A tyrosine on a helix, next to a patch of leucine, alanine, valine and isoleucine, marks the site addressed here on a NUDIX domain-containing protein from Brevibacillus.

Target sequence: MYAFSDDFGLPVQLTFDPDEYRLHPAGHVLILPFYDGKLLFTRHRSRGVELPGGKIEPGESSLAAAVREVYEETGAVLEGIERIGQYTLAGGQRKDIYIAKVLTYAATPSGSDVTETVLFDTIPRDIKSDGQFSRILRDDVYPRTLERALLHPFAAPSVRS

Starting minibinder, 87 residues: SKRERDEELAKEALRIFIKLAVILAKARHMDPSNEEEIDRTEEELRRVAREMAGSEAKMSKEAYDILEDAFRTLEEVKREYREARRR

Co-folded model of the target and the binder:
Amino acid sequence: MYAFSDDFGLPVQLTFDPDEYRLHPAGHVLILPFYDGKLLFTRHRSRGVELPGGKIEPGESSLAAAVREVYEETGAVLEGIERIGQYTLAGGQRKDIYIAKVLTYAATPSGSDVTETVLFDTIPRDIKSDGQFSRILRDDVYPRTLERALLHPFAAPSVRS
Amino acid sequence: SKRERDEELAKEALRIFIKLAVILAKARHMDPSNEEEIDRTEEELRRVAREMAGSEAKMSKEAYDILEDAFRTLEEVKREYREARRR
Repeated sequence: MYAFSDDFGLPVQLTFDPDEYRLHPAGHVLILPFYDGKLLFTRHRSRGVELPGGKIEPGESSLAAAVREVYEETGAVLEGIERIGQYTLAGGQRKDIYIAKVLTYAATPSGSDVTETVLFDTIPRDIKSDGQFSRILRDDVYPRTLERALLHPFAAPSVRS
Repeated sequence: SKRERDEELAKEALRIFIKLAVILAKARHMDPSNEEEIDRTEEELRRVAREMAGSEAKMSKEAYDILEDAFRTLEEVKREYREARRR
């Protein structure tokens, strides 16, 4: 249960409680894909560095949209994916939040406005004033969601044995 | 144990669903999967469904929801494949 303001001073509500995020359908998804313990970002042609996401299509489940969006934007083959939260923007738009475990991905995905995938050696934490990141990612949703995601097994580095 | 088996079945259902969702995305973007891949994926889905139905312990609601989504996605994949063949 988090309530804060976005860059325009408008209210945002964020929940990680399943009893809350299962109550209301979302119209969009946001995915935090982890590859070997690192967070897999996309570079949008005009907006900058951001996370995979997008609109849920008519007749498509939220989970299907999450798998589709991450595939389209990163070429990722997933080992797993799980809804962990939801946030609501001013005006009522809702976005489901997913964490995913990535097996492989494309360095230069095709068929989208994404020009490349991006991995940082250290997962970025303080991005609100960092201009390389897309403005839509630079609010309190990202740092709060990242804190929660890092506790999830999908965020752990791969075990080689 | 039966709990470990049920957890593995749920993971299999999720993996099959992920595969079907990617196949569907390919079909809609004119990047088709081959027919053999679709048939094999359907066989895997039906096997998992039978094993889940035969389980003495009830699987979680999430597992059943994923299975339902997988069958719905398979029907959409078949529809898209039939439409692509008409072109």

All structures and binding effects here are computed from models, not measured.

On the binder's first helix, F17 lies against target L63 and A64, I18 against target V67, L78 and I81, and A21 against target V67. Binder V22, A25 and K26 gather around target Y71. Binder H29 hydrogen-bonds to target E72, while E62, on the third helix, forms a salt bridge with target R22.

Each mutant carries one binder substitution and is compared with the template, the best design so far.

## V22→I

Is V22→I worth synthesizing for tighter binding? Probably not, as predicted binding looks unchanged. Isoleucine adds a carbon but rests on target Y71 just as valine does, and the template keeps V22.

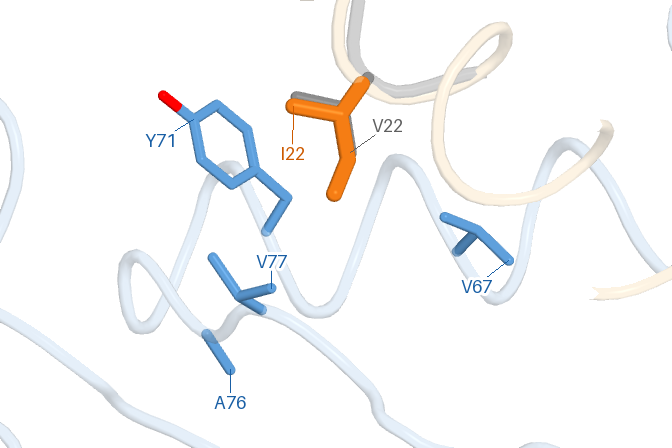
V22→I near target V67, Y71, A76 and V77, with the old side chain gray, the new one orange and target residues blue. Here and below, any dashes link polar atoms that lie close in one sampled model; the text goes by what most predictions agree on, which may be fewer bonds.

## I18→N

Could I18→N be a favourable change? No, it is predicted to be highly unfavourable. Isoleucine sits among target V67, L78 and I81, whereas the mutant cannot be placed reliably on the target. A polar amide is probably a poor match for this greasy patch.

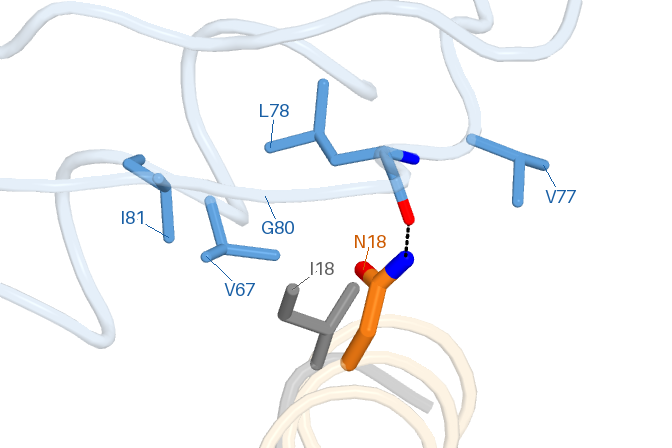
I18→N with target V67, L78 and I81.

## T73→V

Would T73→V make the complex more or less stable? Much more stable, by prediction, and V73 enters the template. Neither residue at this third-helix position touches the target consistently, so contacts do not explain the gain. Exchanging a hydroxyl for a methyl may help the binder's own packing.

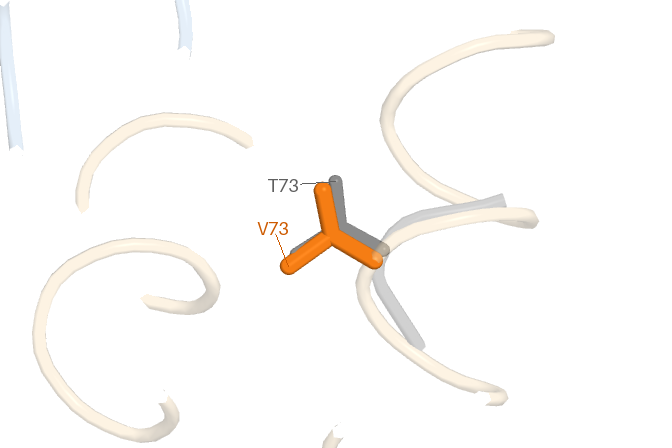
T73→V, with no target residue close enough to draw.

## V22→G

What is the expected outcome of V22→G? Probably greatly diminished binding. Valine's contact with target Y71 disappears, glycine only grazes target V67, and binder I18 also loses its hold on V67. Removing the side chain likely leaves a gap and may loosen the helix.

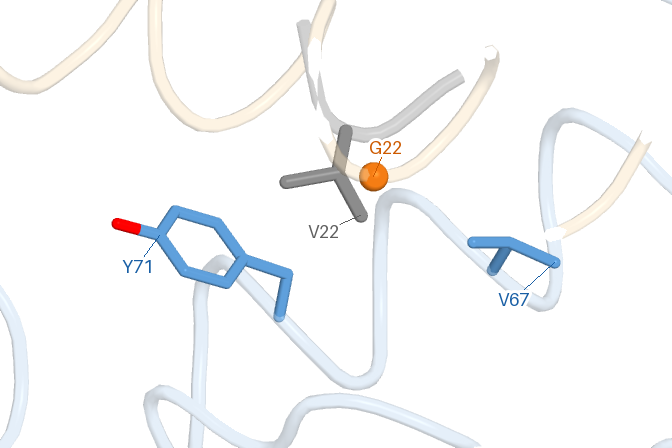
V22→G beside target V67 and Y71.

## F17→I

Does F17→I sacrifice binding strength? Yes, a great deal of predicted strength. Phenylalanine covers target L63 and A64, but isoleucine reaches only L63. Binder A25 picks up target R68, while binder D69 loses the template's hydrogen bond to target S61. Being hydrophobic seems insufficient here without the ring's reach.

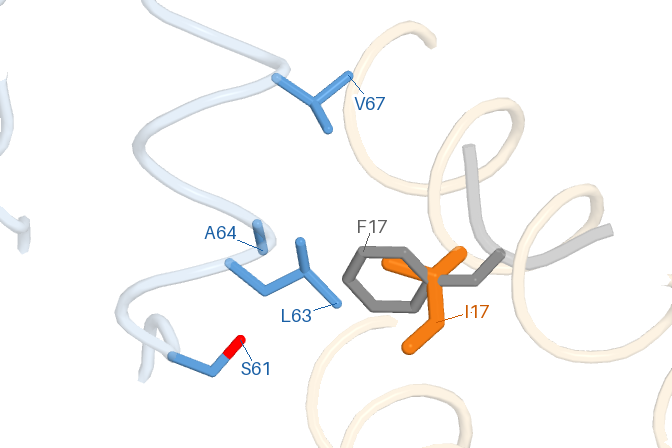
F17→I with target S61, L63, A64 and V67.

## K26→Y

If tighter binding is the goal, is K26→Y worth making? No, it is predicted to bind far worse. Lysine lies along target Y71, which the new tyrosine hardly meets. A flexible chain may follow the target's ring more easily than another rigid ring can.

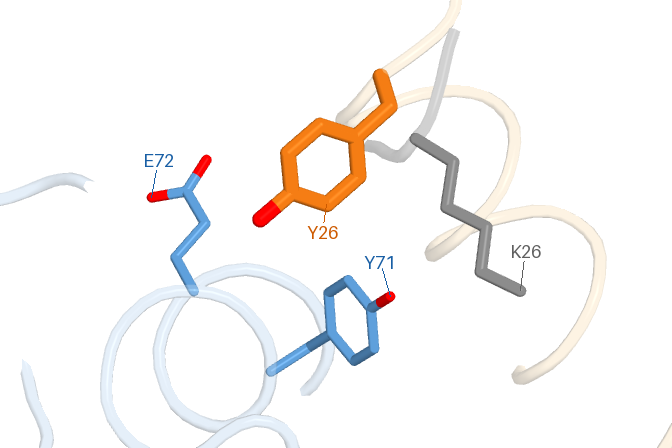
K26→Y near target Y71 and E72.

## F17→N

Would you call F17→N favourable for binding? The prediction is strongly unfavourable. The ring that covers target L63 and A64 is gone, and no dependable bound arrangement emerges. Asparagine presumably offers too little nonpolar surface to replace it.

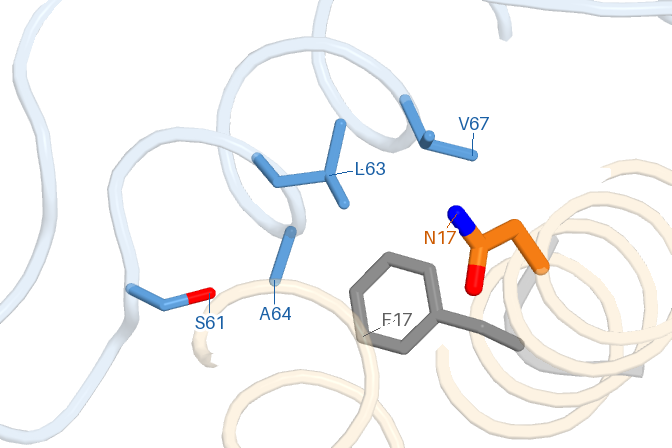
F17→N laid onto the template's pose, with target S61, L63, A64 and V67.

## L14→Q

With L14→Q in the binder, is the complex more or less stable? Less stable, as modelled. This first-helix leucine only brushes target L63 and I81, while glutamine presses against I81 and hydrogen-bonds to its backbone. The new bond may not repay the cost of taking an amide out of water.

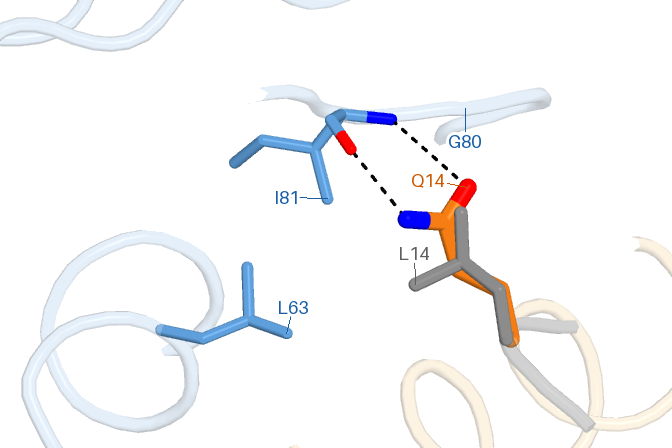
L14→Q beside target L63, G80 and I81.

## V22→F

What should we expect from V22→F? Sharply diminished binding is predicted. Phenylalanine keeps valine's contact with target Y71 and adds target V77, but binder I18 comes away from target V67. The bulky ring may prop the neighbouring surfaces apart.

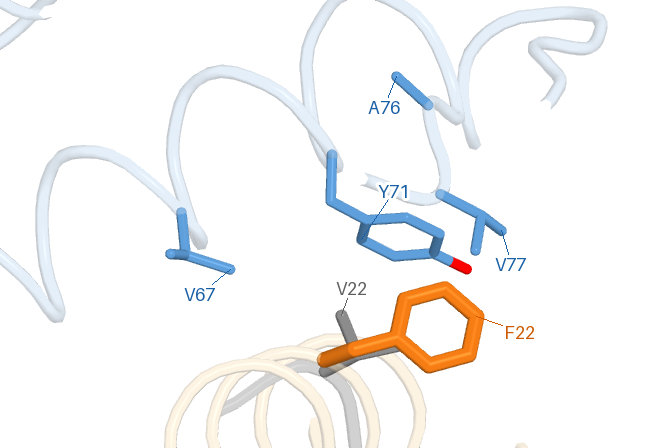
V22→F among target V67, Y71, A76 and V77.

## R72→N

Does R72→N cost binding strength? No, predicted strength is about the same. This third-helix arginine hydrogen-bonds to the backbone of target G59, whereas asparagine makes no lasting contact. The bond to that loop appears dispensable, but with nothing gained, R72 stays.

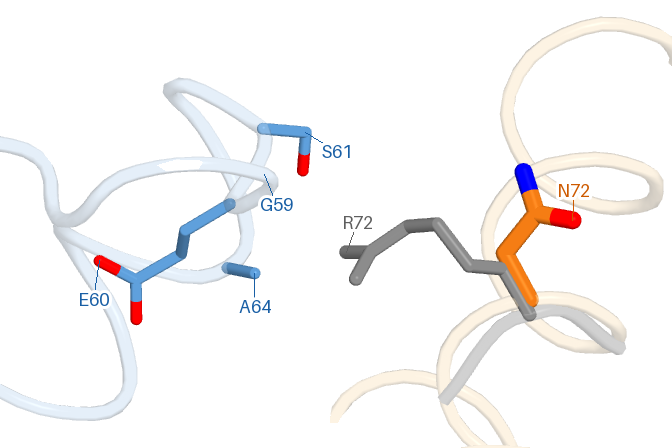
R72→N near target G59, E60 and S61.

## V22→H

Does V22→H merit synthesis as a route to tighter binding? No, it is expected to bind far worse. Histidine extends beyond valine's partner, target Y71, to target V67, V77 and L78, yet binder I18 again loses V67. As with phenylalanine, wider contact seems to come at the expense of a neighbour's fit.

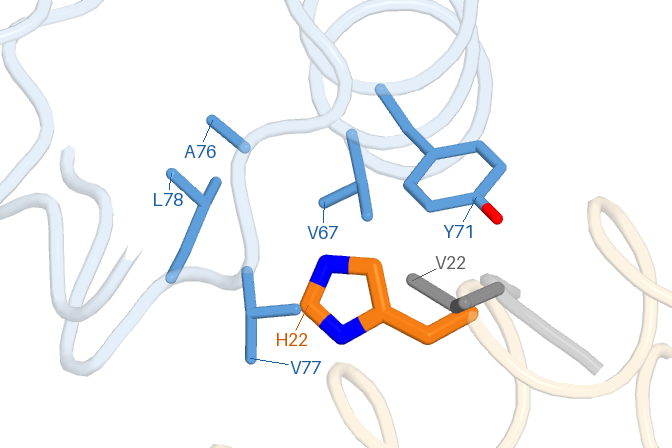
V22→H with target V67, Y71, V77 and L78.

## I18→L

Might I18→L favour binding? No, it is computed to be very unfavourable. In the template, isoleucine meets target V67, L78, G80 and I81, while leucine retains only V67 and L78. The side chains are isomers, so shape probably matters here as well as hydrophobicity.

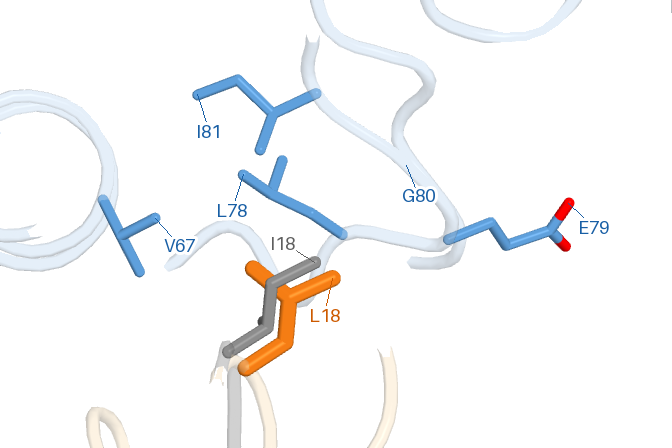
I18→L with target V67, L78, G80 and I81.

## A21→V

If A21→V goes in, does the complex become more or less stable? More stable in the model, and V21 joins the template. Alanine touches only target V67, whereas valine also reaches target A64 and R68, and binder I66 now settles against target L63. The added methyl groups likely fill spare room along the target helix.

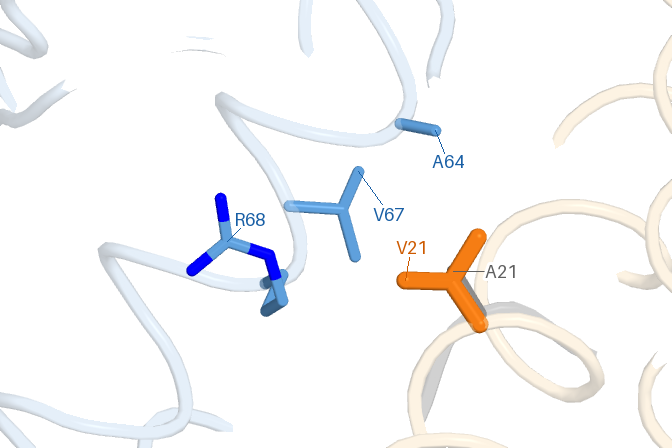
A21→V beside target A64, V67 and R68.

## V22→I beside V21

What outcome is expected for V22→I now that its neighbour is valine? Probably unchanged binding. Either side chain still leans on target Y71, so the change next door reveals no new preference, and V22 remains.

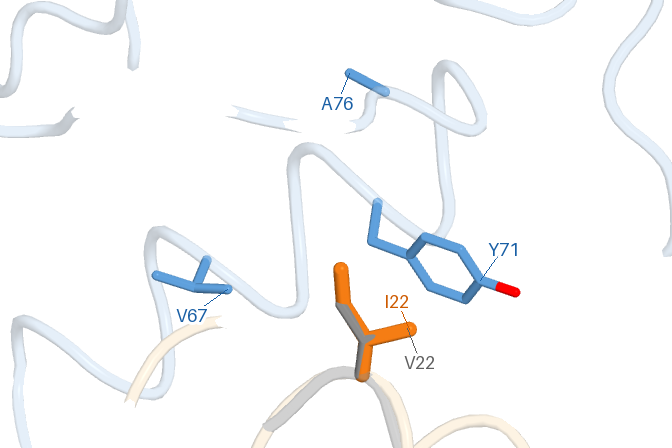
V22→I near target V67, Y71 and A76.

## Y81→R

Is binding strength sacrificed by Y81→R? No, predicted strength improves, and the template takes R81. Neither side chain at this third-helix position keeps contact with the target, leaving the cause unclear. An effect on the binder's helix stability or overall charge is possible.

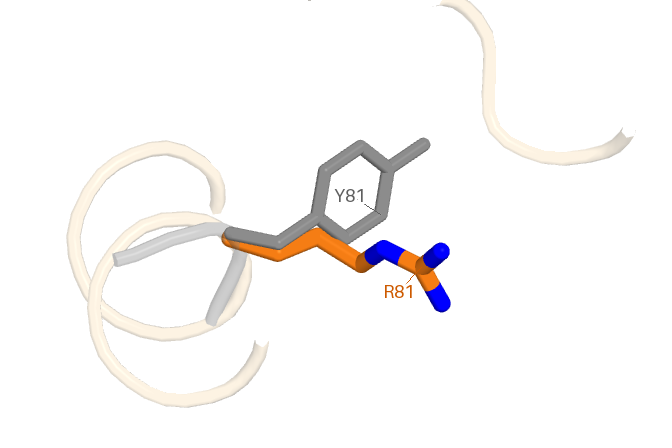
Y81→R, with no target residue near enough to show.

## K26→E

Would K26→E be worth synthesizing for a tighter complex? No, it is predicted to bind worse. Glutamate preserves lysine's packing against target Y71 and even adds a hydrogen bond to it. The contacts alone do not account for the loss, though a negative charge near target E72 might.

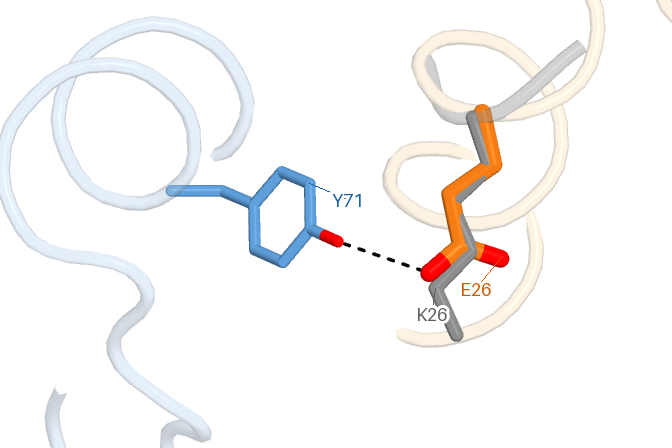
K26→E beside target Y71.

## What this target wants

The best design combines T73→V, A21→V and Y81→R. Its interface is modelled with confidence, and it is predicted to bind far better than the starting design.

Final sequence: SKRERDEELAKEALRIFIKLVVILAKARHMDPSNEEEIDRTEEELRRVAREMAGSEAKMSKEAYDILEDAFRVLEEVKRERREARRR

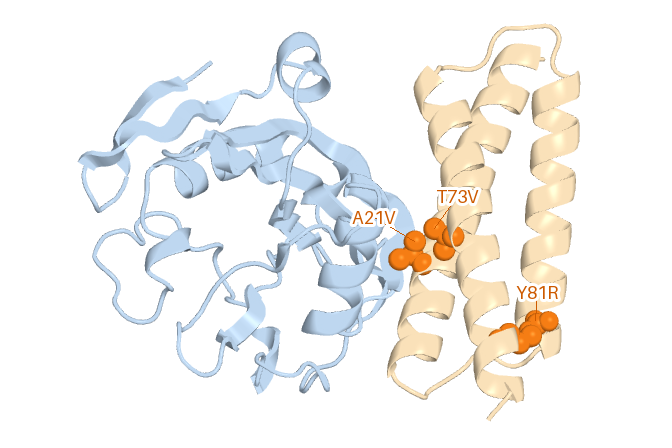
The final complex, with the target pale blue, the binder pale orange and the substituted side chains V21, V73 and R81 as orange spheres.

The predictions favour a closely fitted, largely nonpolar face on the binder's first helix. Position 17 does best with phenylalanine across target L63 and A64, position 18 with isoleucine against target V67, L78 and I81, and position 21 with valine against target A64, V67 and R68. Around target Y71, alongside binder A25, they favour a beta-branched valine or isoleucine at 22, and lysine over tyrosine or glutamate at 26.

The third helix supports this face, with binder I66 on target L63 and binder D69 hydrogen-bonded to target S61. Valine at 73 and arginine at 81 are also preferred, although neither steadily touches the target.

The substitutions to avoid, by these predictions, are polar amides at 14, 17 and 18, glycine or rings at 22, and hydrophobic replacements that cover less of the target at 17 or 18. An added contact or hydrogen bond does not by itself promise better predicted binding.